# Varying a nanobody against Immunity protein 35

The target is Immunity protein 35 from Streptosporangium.

Target sequence: MPPHFFHNGPSRDEIIRVAEALQGELALRNIPADVHEVIQGQALVSVYYGLVAHTNGRFIWWISPEPSRGGGLLRTYARSPARAAARLAIHHEVVQSRPLAELTELPHSRSPADLVVARHALRV

Starting nanobody, numbered sequentially along the chain: EVQLVESGGGLVQPGRSLTLSCAASGFTLSGKFMGWYRQAPGKQRELVAAISTRYIYYADSVKGRFTISRDNAKNSIYLQMNSLRPEDTALYYCAALQSSRLAWYWGQGTQVTVSS

A model of the two together, with the target as the first chain:
């Protein structure tokens, strides 16, 4: 059995705790966010339609709402919940300024997590 | 309709304790992300404590002094505030995450004043 397999793999509970720590840091910034259960070693944190953070318990990442100058997708990474929350707050302002129709046309907006957020956001 | 009703605020001397209560109606709070915010005059609203399924968060300024808890049977959350200080003086709000809109439900607030 490879040693890294046991030294580097956060448990399901540890992954969820990082996701919930991010949720708390976002709440500190008055940004409500929701945590979704672990799927394939990752937890998801829905911040806004088209803005969903992923964590494997060690890193937190999401697709930037602003494309690169070459038109490609930019991934934003953070090593701590506090740093992730600070950068997500900036991106949260960006996505809040856009009509929902523009957000649904982003390449990553059709992920399972985004569909869950869209369904919840459209409920009365 | 969704309502959050805070109670338990008052005027107390420094070093004393208070317990705030927040009763929810119109939804079941079990499993919800909920918290206590406070706002002092001239300051922005700040998170004091939050509770989720597996995580409890405290602002650094209240760690070790305040405790958040949940009672699903009474559909309520609480904030036990010990060793109160004048800087804890604020209007305290209960908040609950509305997952479908990624927005907070807010209560009306309960005033806590810590003064000699």
């Amino acid at each position: 059995m490879p040693p890294h397999f046991f030294h580097n793999g956060p448990s399901r509970d540890e992954i969820i705790r990082v996701a919930e720590a991010l949720q708390g840091e976002l709440a500190l910034r008055n940004i409500p966010a929701d945590v979704h259960e672990v799927i394939q070693g990752q937890a998801l944190v829905s911040v806004y339609y088209g803005l969903v953070a992923h964590t494997n318990g060690r890193f937190i990442w999401w697709i930037s709402p602003e494309p690169s100058r070459g038109g490609g997708l930019l991934r934003t990474y953070a090593r701590s919940p506090a740093r992730a929350a600070a950068r997500l707050a900036i991106h949260h302002e960006v996505v809040q300024s856009r009509p929902l129709a523009e957000l649904t046309e982003l390449p990553h907006s059709r992920s399972p997590a985004d569909l869950v957020v869209a369904r919840h956001a459209l409920r009365v | 309709e969704v309502q959050l009703v805070e109670s338990g605020g008052g005027l107390v001397q420094p070093g004393r304790s208070l317990t705030l209560s927040c009763a929810a109606s119109g939804f079941t709070l079990s499993g919800k992300f909920m918290g206590w915010y406070r706002q002092a005059p001239g300051k922005q609203r700040e998170l004091v404590a939050a509770i989720s399924t597996r995580y409890i968060y405290y602002a650094d300024s209240v760690k070790g002094r305040f405790t958040i808890s949940r009672d699903n049977a009474k559909n309520s959350i609480y904030l036990q505030m010990n060793s109160l200080r004048p800087e804890d003086t604020a209007l305290y709000y209960c908040a609950a995450l509305q997952s479908s809109r990624l927005a907070w439900y807010w209560g009306q607030g309960t005033q806590v004043t810590v003064s000699s």

All structures and shifts in binding described here are computed predictions, not measurements.

## CDR2 and the target's helical surface

Is the interaction likely to be reinforced by Y55->V, where the binder's tyrosine rests on target E20 and A21 and hydrogen-bonds to E20 through its backbone?

No, it is likely undermined, and the start remains the working design. The candidate cannot be placed reliably on the target, perhaps because valine covers less of the helix than the ring does.

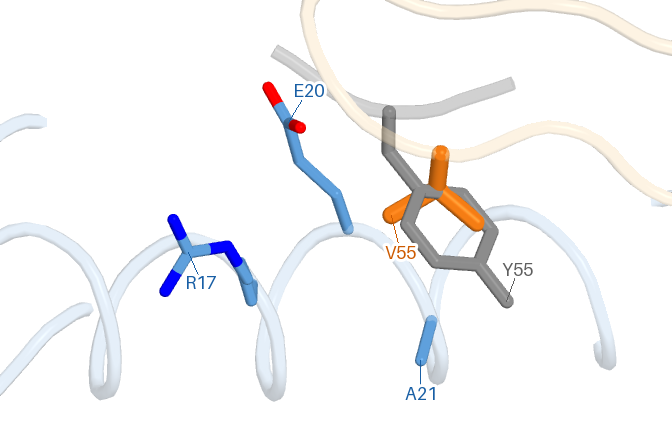
Y55->V near target R17, E20 and A21, with the old side chain gray, the new one orange and target residues blue. Only one of the repeated predictions is pictured each time, with dashes for its possible hydrogen bonds; only those that persist from model to model count as bonds in the text.

Is R54->L expected to enhance or reduce affinity, given that the binder's arginine forms a salt bridge with target D13, touches I16 and makes a backbone hydrogen bond to E20?

It is expected to enhance it, and the change joins the working design. Leucine lies against D13 and I16 and keeps the backbone bond. Binder F33 gains contact with target G24, binder L97 with target A33, and binder T53 adds a backbone bond to E20. Nonpolar packing may suit this spot better than a charge pair.

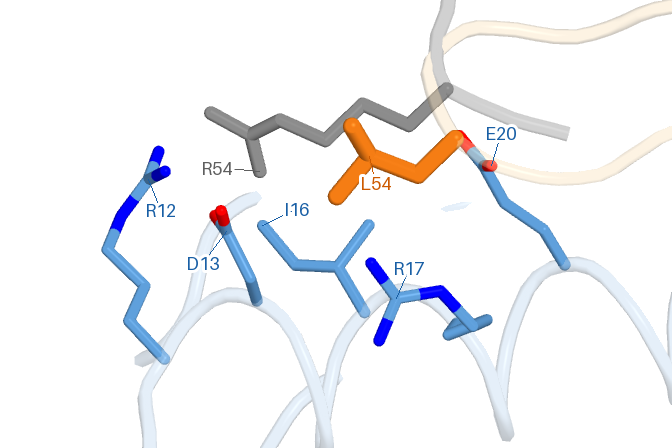
R54->L beside target D13, I16 and E20.

## Around the edge of CDR3

Does A103->W, at a binder alanine that only grazes target P32, favour binding or disfavour it?

It strongly disfavours predicted binding. No dependable arrangement emerges, so contacts cannot explain why, though the bulky indole may lack room.

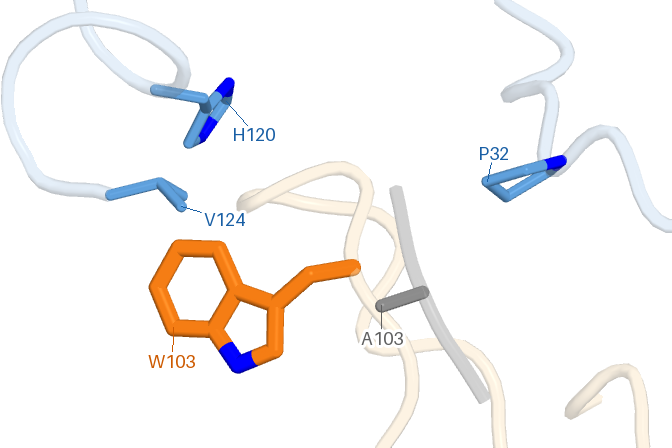
A103->W near target P32, H120 and V124.

Is the interaction likely to be reinforced by pairing S100->T with A103->W, where the binder's serine skims target H120 and R123 and its alanine skims P32?

No, it is likely much undermined, and the placement is uncertain. Tryptophan is already costly alone, so this says little about threonine.

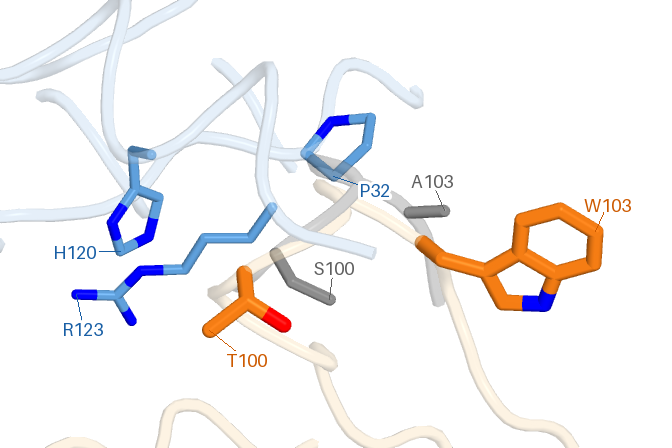
S100->T and A103->W, overlaid on the earlier pose, near target P32, H120 and R123.

Should affinity rise or fall with Y55->R and S100->N, which replace the binder's ring on target E20 and A21 and its serine at the fringe of H120 and R123?

It is expected to fall sharply, with no trustworthy binding geometry. Given the valine result, losing the tyrosine is a plausible cause, but neither change is isolated.

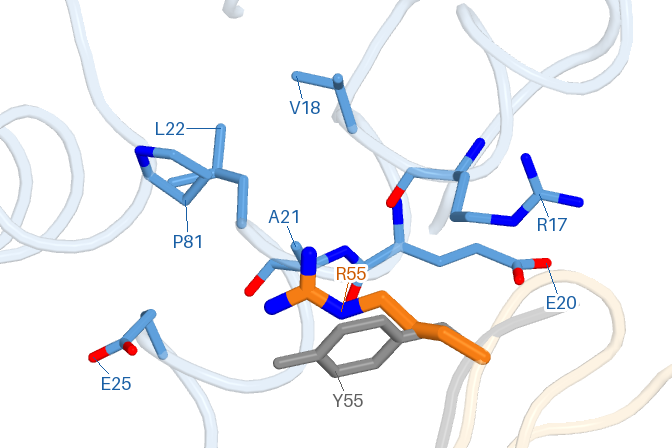
Y55->R, overlaid on the earlier pose, near target R17, E20, A21 and E25.

Does S100->F alone, at that same lightly engaged serine, favour binding?

It disfavours it in the prediction. Phenylalanine reaches target H36, V116 and H120 and makes a backbone hydrogen bond to D34, but binder S99 loses its own bond to D34. The added surface apparently fails to repay that disturbance.

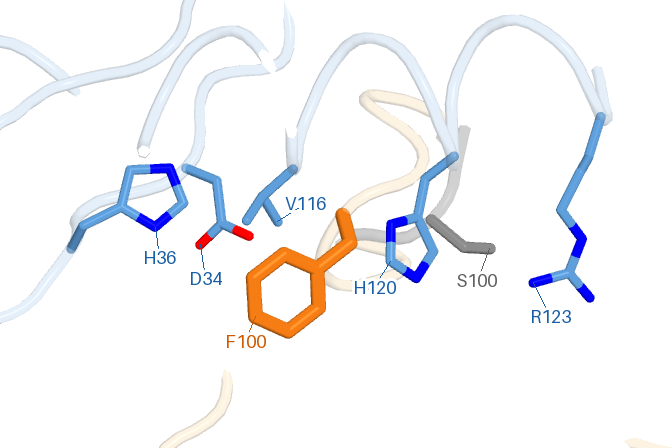
S100->F among target D34, H36, V116 and H120.

## The neighbourhood of target E20

Are F33->L and T53->D likely to reinforce the interaction, when the binder's phenylalanine covers target Q23, G24 and A27 and its threonine hydrogen-bonds to E20 through side chain and backbone?

No, they likely undermine it severely, leaving no credible placement. Aspartate may repel E20, and leucine may cover less of the helix; their effects cannot be separated.

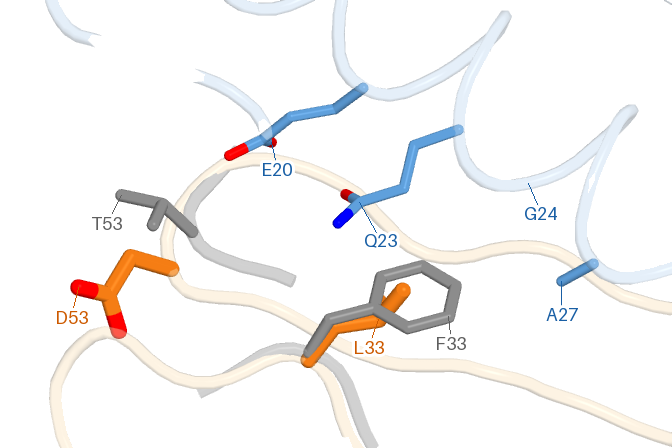
F33->L and T53->D, overlaid on the earlier pose, near target E20, Q23, G24 and A27.

Are T53->R and W104->F expected to enhance or reduce affinity, replacing that E20-bonded threonine and a binder tryptophan lying on target A27 and P32?

They are expected to enhance it, and both are carried forward. Arginine keeps the backbone bond to E20 but sits near the similarly charged target R12. Phenylalanine retains P32, while binder F33 loses target G24. These contacts do not explain the gain, and neither change can take sole credit.

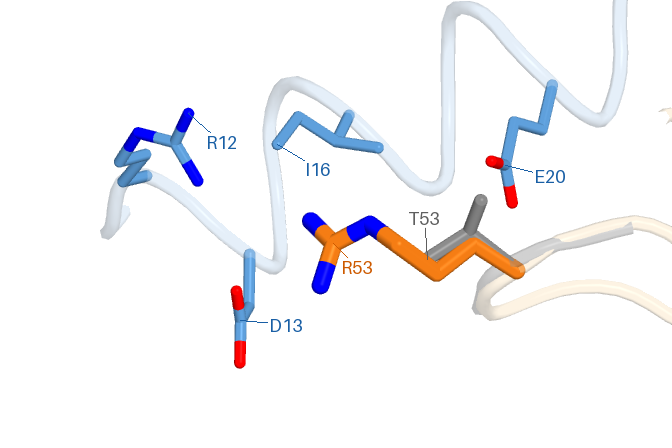
T53->R beside target R12, D13, I16 and E20.

Does S52->L favour binding, where the binder's serine nestles against target E20 and hydrogen-bonds to it?

It is predicted to disfavour it. Leucine touches target E20 and Q23 but has no hydroxyl to offer the carboxylate, which probably accounts for the loss.

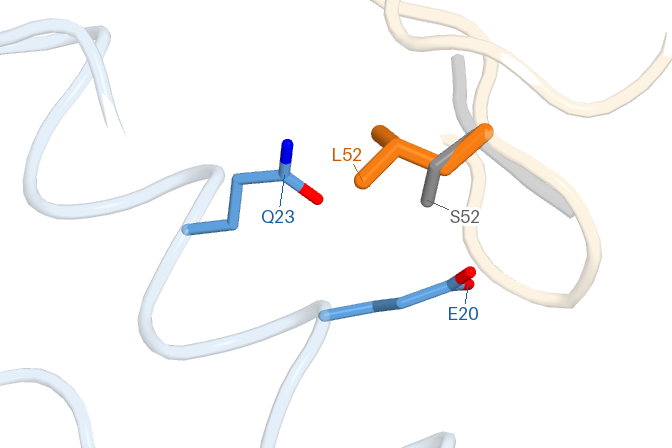
S52->L beside target E20 and Q23.

Is the interaction likely to be reinforced by R53->V, removing the binder arginine that lies near target R12 and bonds to E20 through its backbone?

No, it is likely greatly undermined, and the candidate has no reliable fit. A polar side chain able to donate hydrogen bonds may matter beside the target's acidic residues.

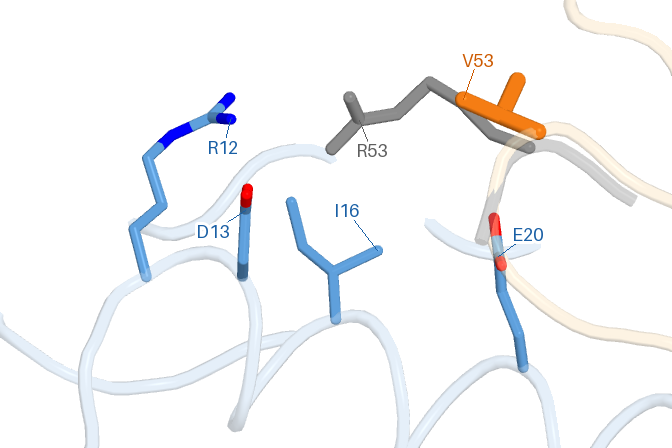
R53->V, overlaid on the earlier pose, near target R12, D13, I16 and E20.

## CDR3 at the strands, CDR2 at the helix

Is L97->Y expected to raise or lower affinity, where the binder's leucine sits against target P32, A33 and D34?

It is expected to lower it considerably. Tyrosine touches the same residues and binder F104 picks up target I31, but binder S99 loses its bond to D34 and binder L102 leaves A33 and D34. The larger ring seems to displace its neighbours.

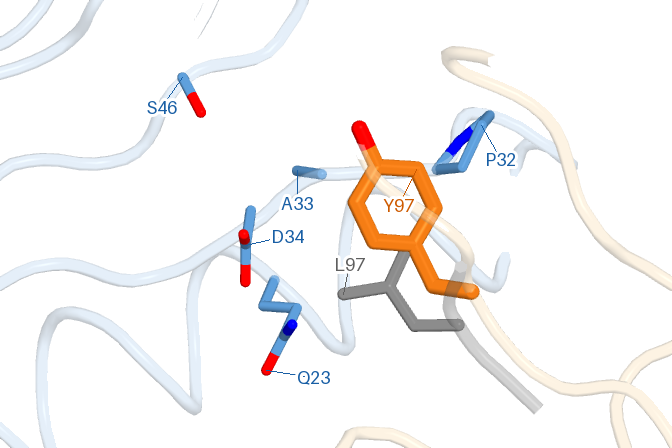
L97->Y beside target P32, A33 and D34.

Do Y55->S and S99->N favour binding, when the binder's tyrosine lies over target E20 and A21 and its serine hydrogen-bonds to D34 and, through its backbone, H120?

They heavily disfavour modelled binding, and the complex is poorly defined. Serine cannot replace the ring's surface, and asparagine may miss D34; either could be responsible.

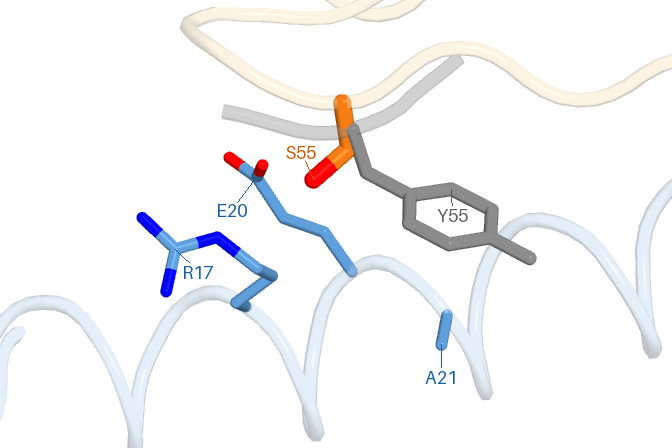
Y55->S, overlaid on the earlier pose, near target R17, E20 and A21.

Is the interaction likely to be reinforced by Y57->R, at a binder tyrosine that leans on target L28?

Yes, it is likely reinforced, and the change enters the working design. Arginine keeps L28, adds target G24 and forms a salt bridge with target E25, although binder L97 loses target P32. Its long hydrocarbon stem plausibly preserves packing while its charged tip finds a partner.

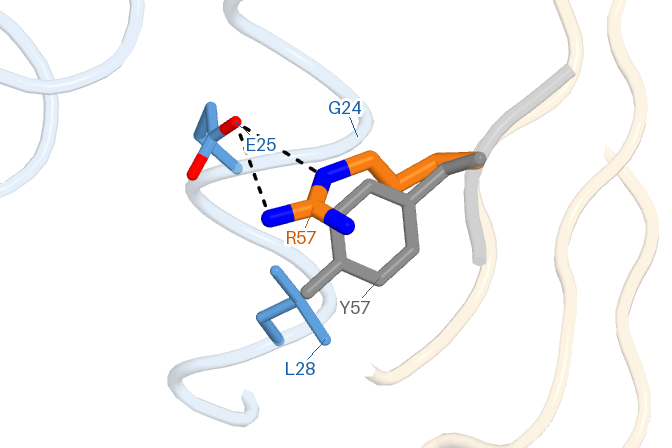
Y57->R beside target G24, E25 and L28.

Are S52->F and L54->D expected to enhance or reduce affinity, replacing the binder's serine bonded to target E20 and its leucine against D13 and I16?

They are expected to reduce it steeply, with no convincing placement. Phenylalanine removes the hydroxyl and aspartate brings negative charge near D13 and E20, so both may contribute.

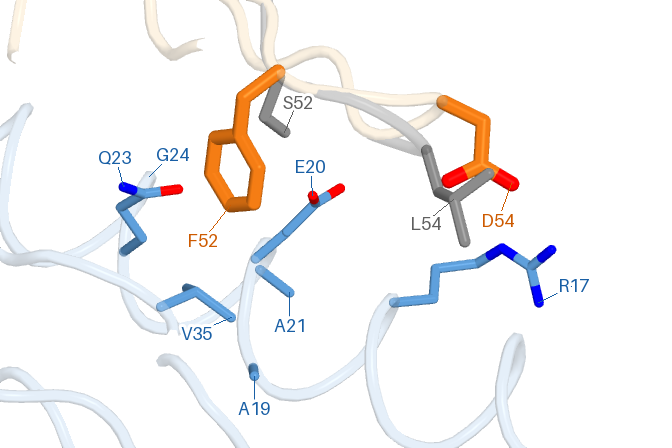
S52->F and L54->D, overlaid on the earlier pose, near target R17, E20, Q23 and G24.

Do Y55->R and L102->V favour binding, given the binder tyrosine's place on target E20 and A21 and the leucine's among A33, D34, S46, V47 and V117?

They disfavour it by a wide predicted margin, and the new contacts are uncertain. Valine may be too short for this patch, but every candidate lacking Y55 fares worse, so valine's share is unknown.

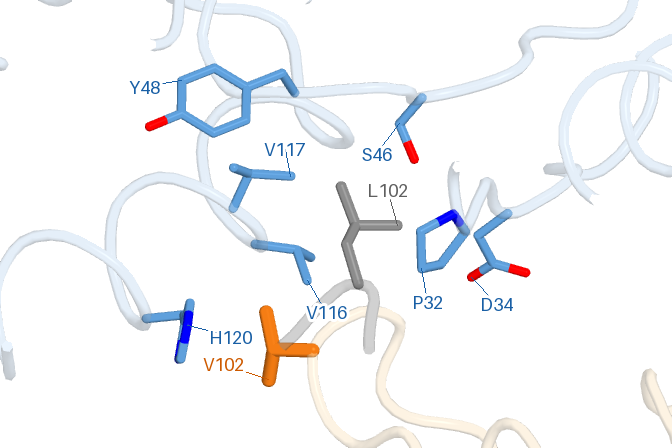
L102->V, overlaid on the earlier pose, near target D34, S46, Y48 and V117.

Is the interaction likely to be reinforced by S52->K, putting a positive charge where the binder's serine hydrogen-bonds to target E20?

No, it is likely badly undermined. Lysine does form a salt bridge with E20, but binder R53 loses its backbone bond to that residue and binder R101 its hydrogen bond to target H120. As with leucine, a larger side chain seems to fit poorly here.

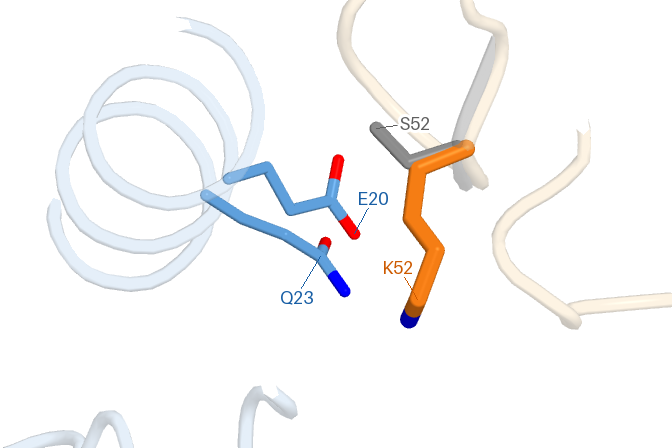
S52->K beside target E20 and Q23.

## The whole interface

The best design carries T53->R, R54->L, Y57->R and W104->F, and is predicted to bind far better than the start.

Its sequence: EVQLVESGGGLVQPGRSLTLSCAASGFTLSGKFMGWYRQAPGKQRELVAAISRLYIRYADSVKGRFTISRDNAKNSIYLQMNSLRPEDTALYYCAALQSSRLAFYWGQGTQVTVSS

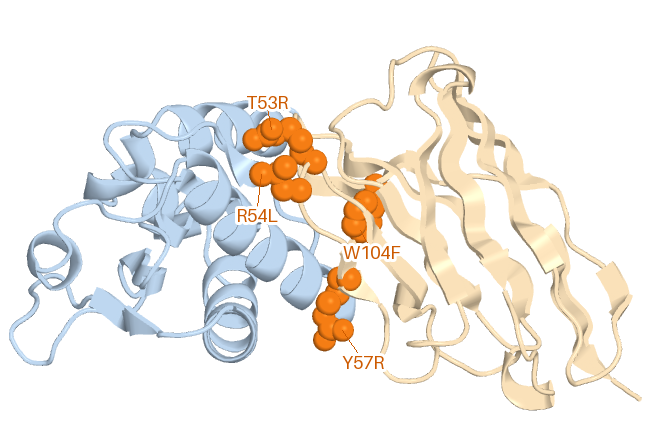
The final complex, with the target pale blue, the binder pale orange and side chains that differ from the start as orange spheres.

What does this target want from a binder? On the helix, the predictions favour a CDR2 that holds target E20 with a small hydroxyl side chain at 52 and the backbone of 53 to 55. They favour leucine at 54, tyrosine at 55 and arginine at 57, which reaches target E25. Arginine at 53 pairs with target D13 in the final model, though its advantage over threonine is seen only alongside F104. Binder F33, Y37 and L47 gather around target A27.

At the strands, the favoured arrangement has binder leucines at 97 and 102, with binder S99 bonded to target D34. The predictions argue against extra bulk at binder positions 52, 97, 100 and 103, valine at 53, and replacing Y55. A new contact, even a salt bridge, seems a poor trade when it costs neighbouring residues their hydrogen bonds.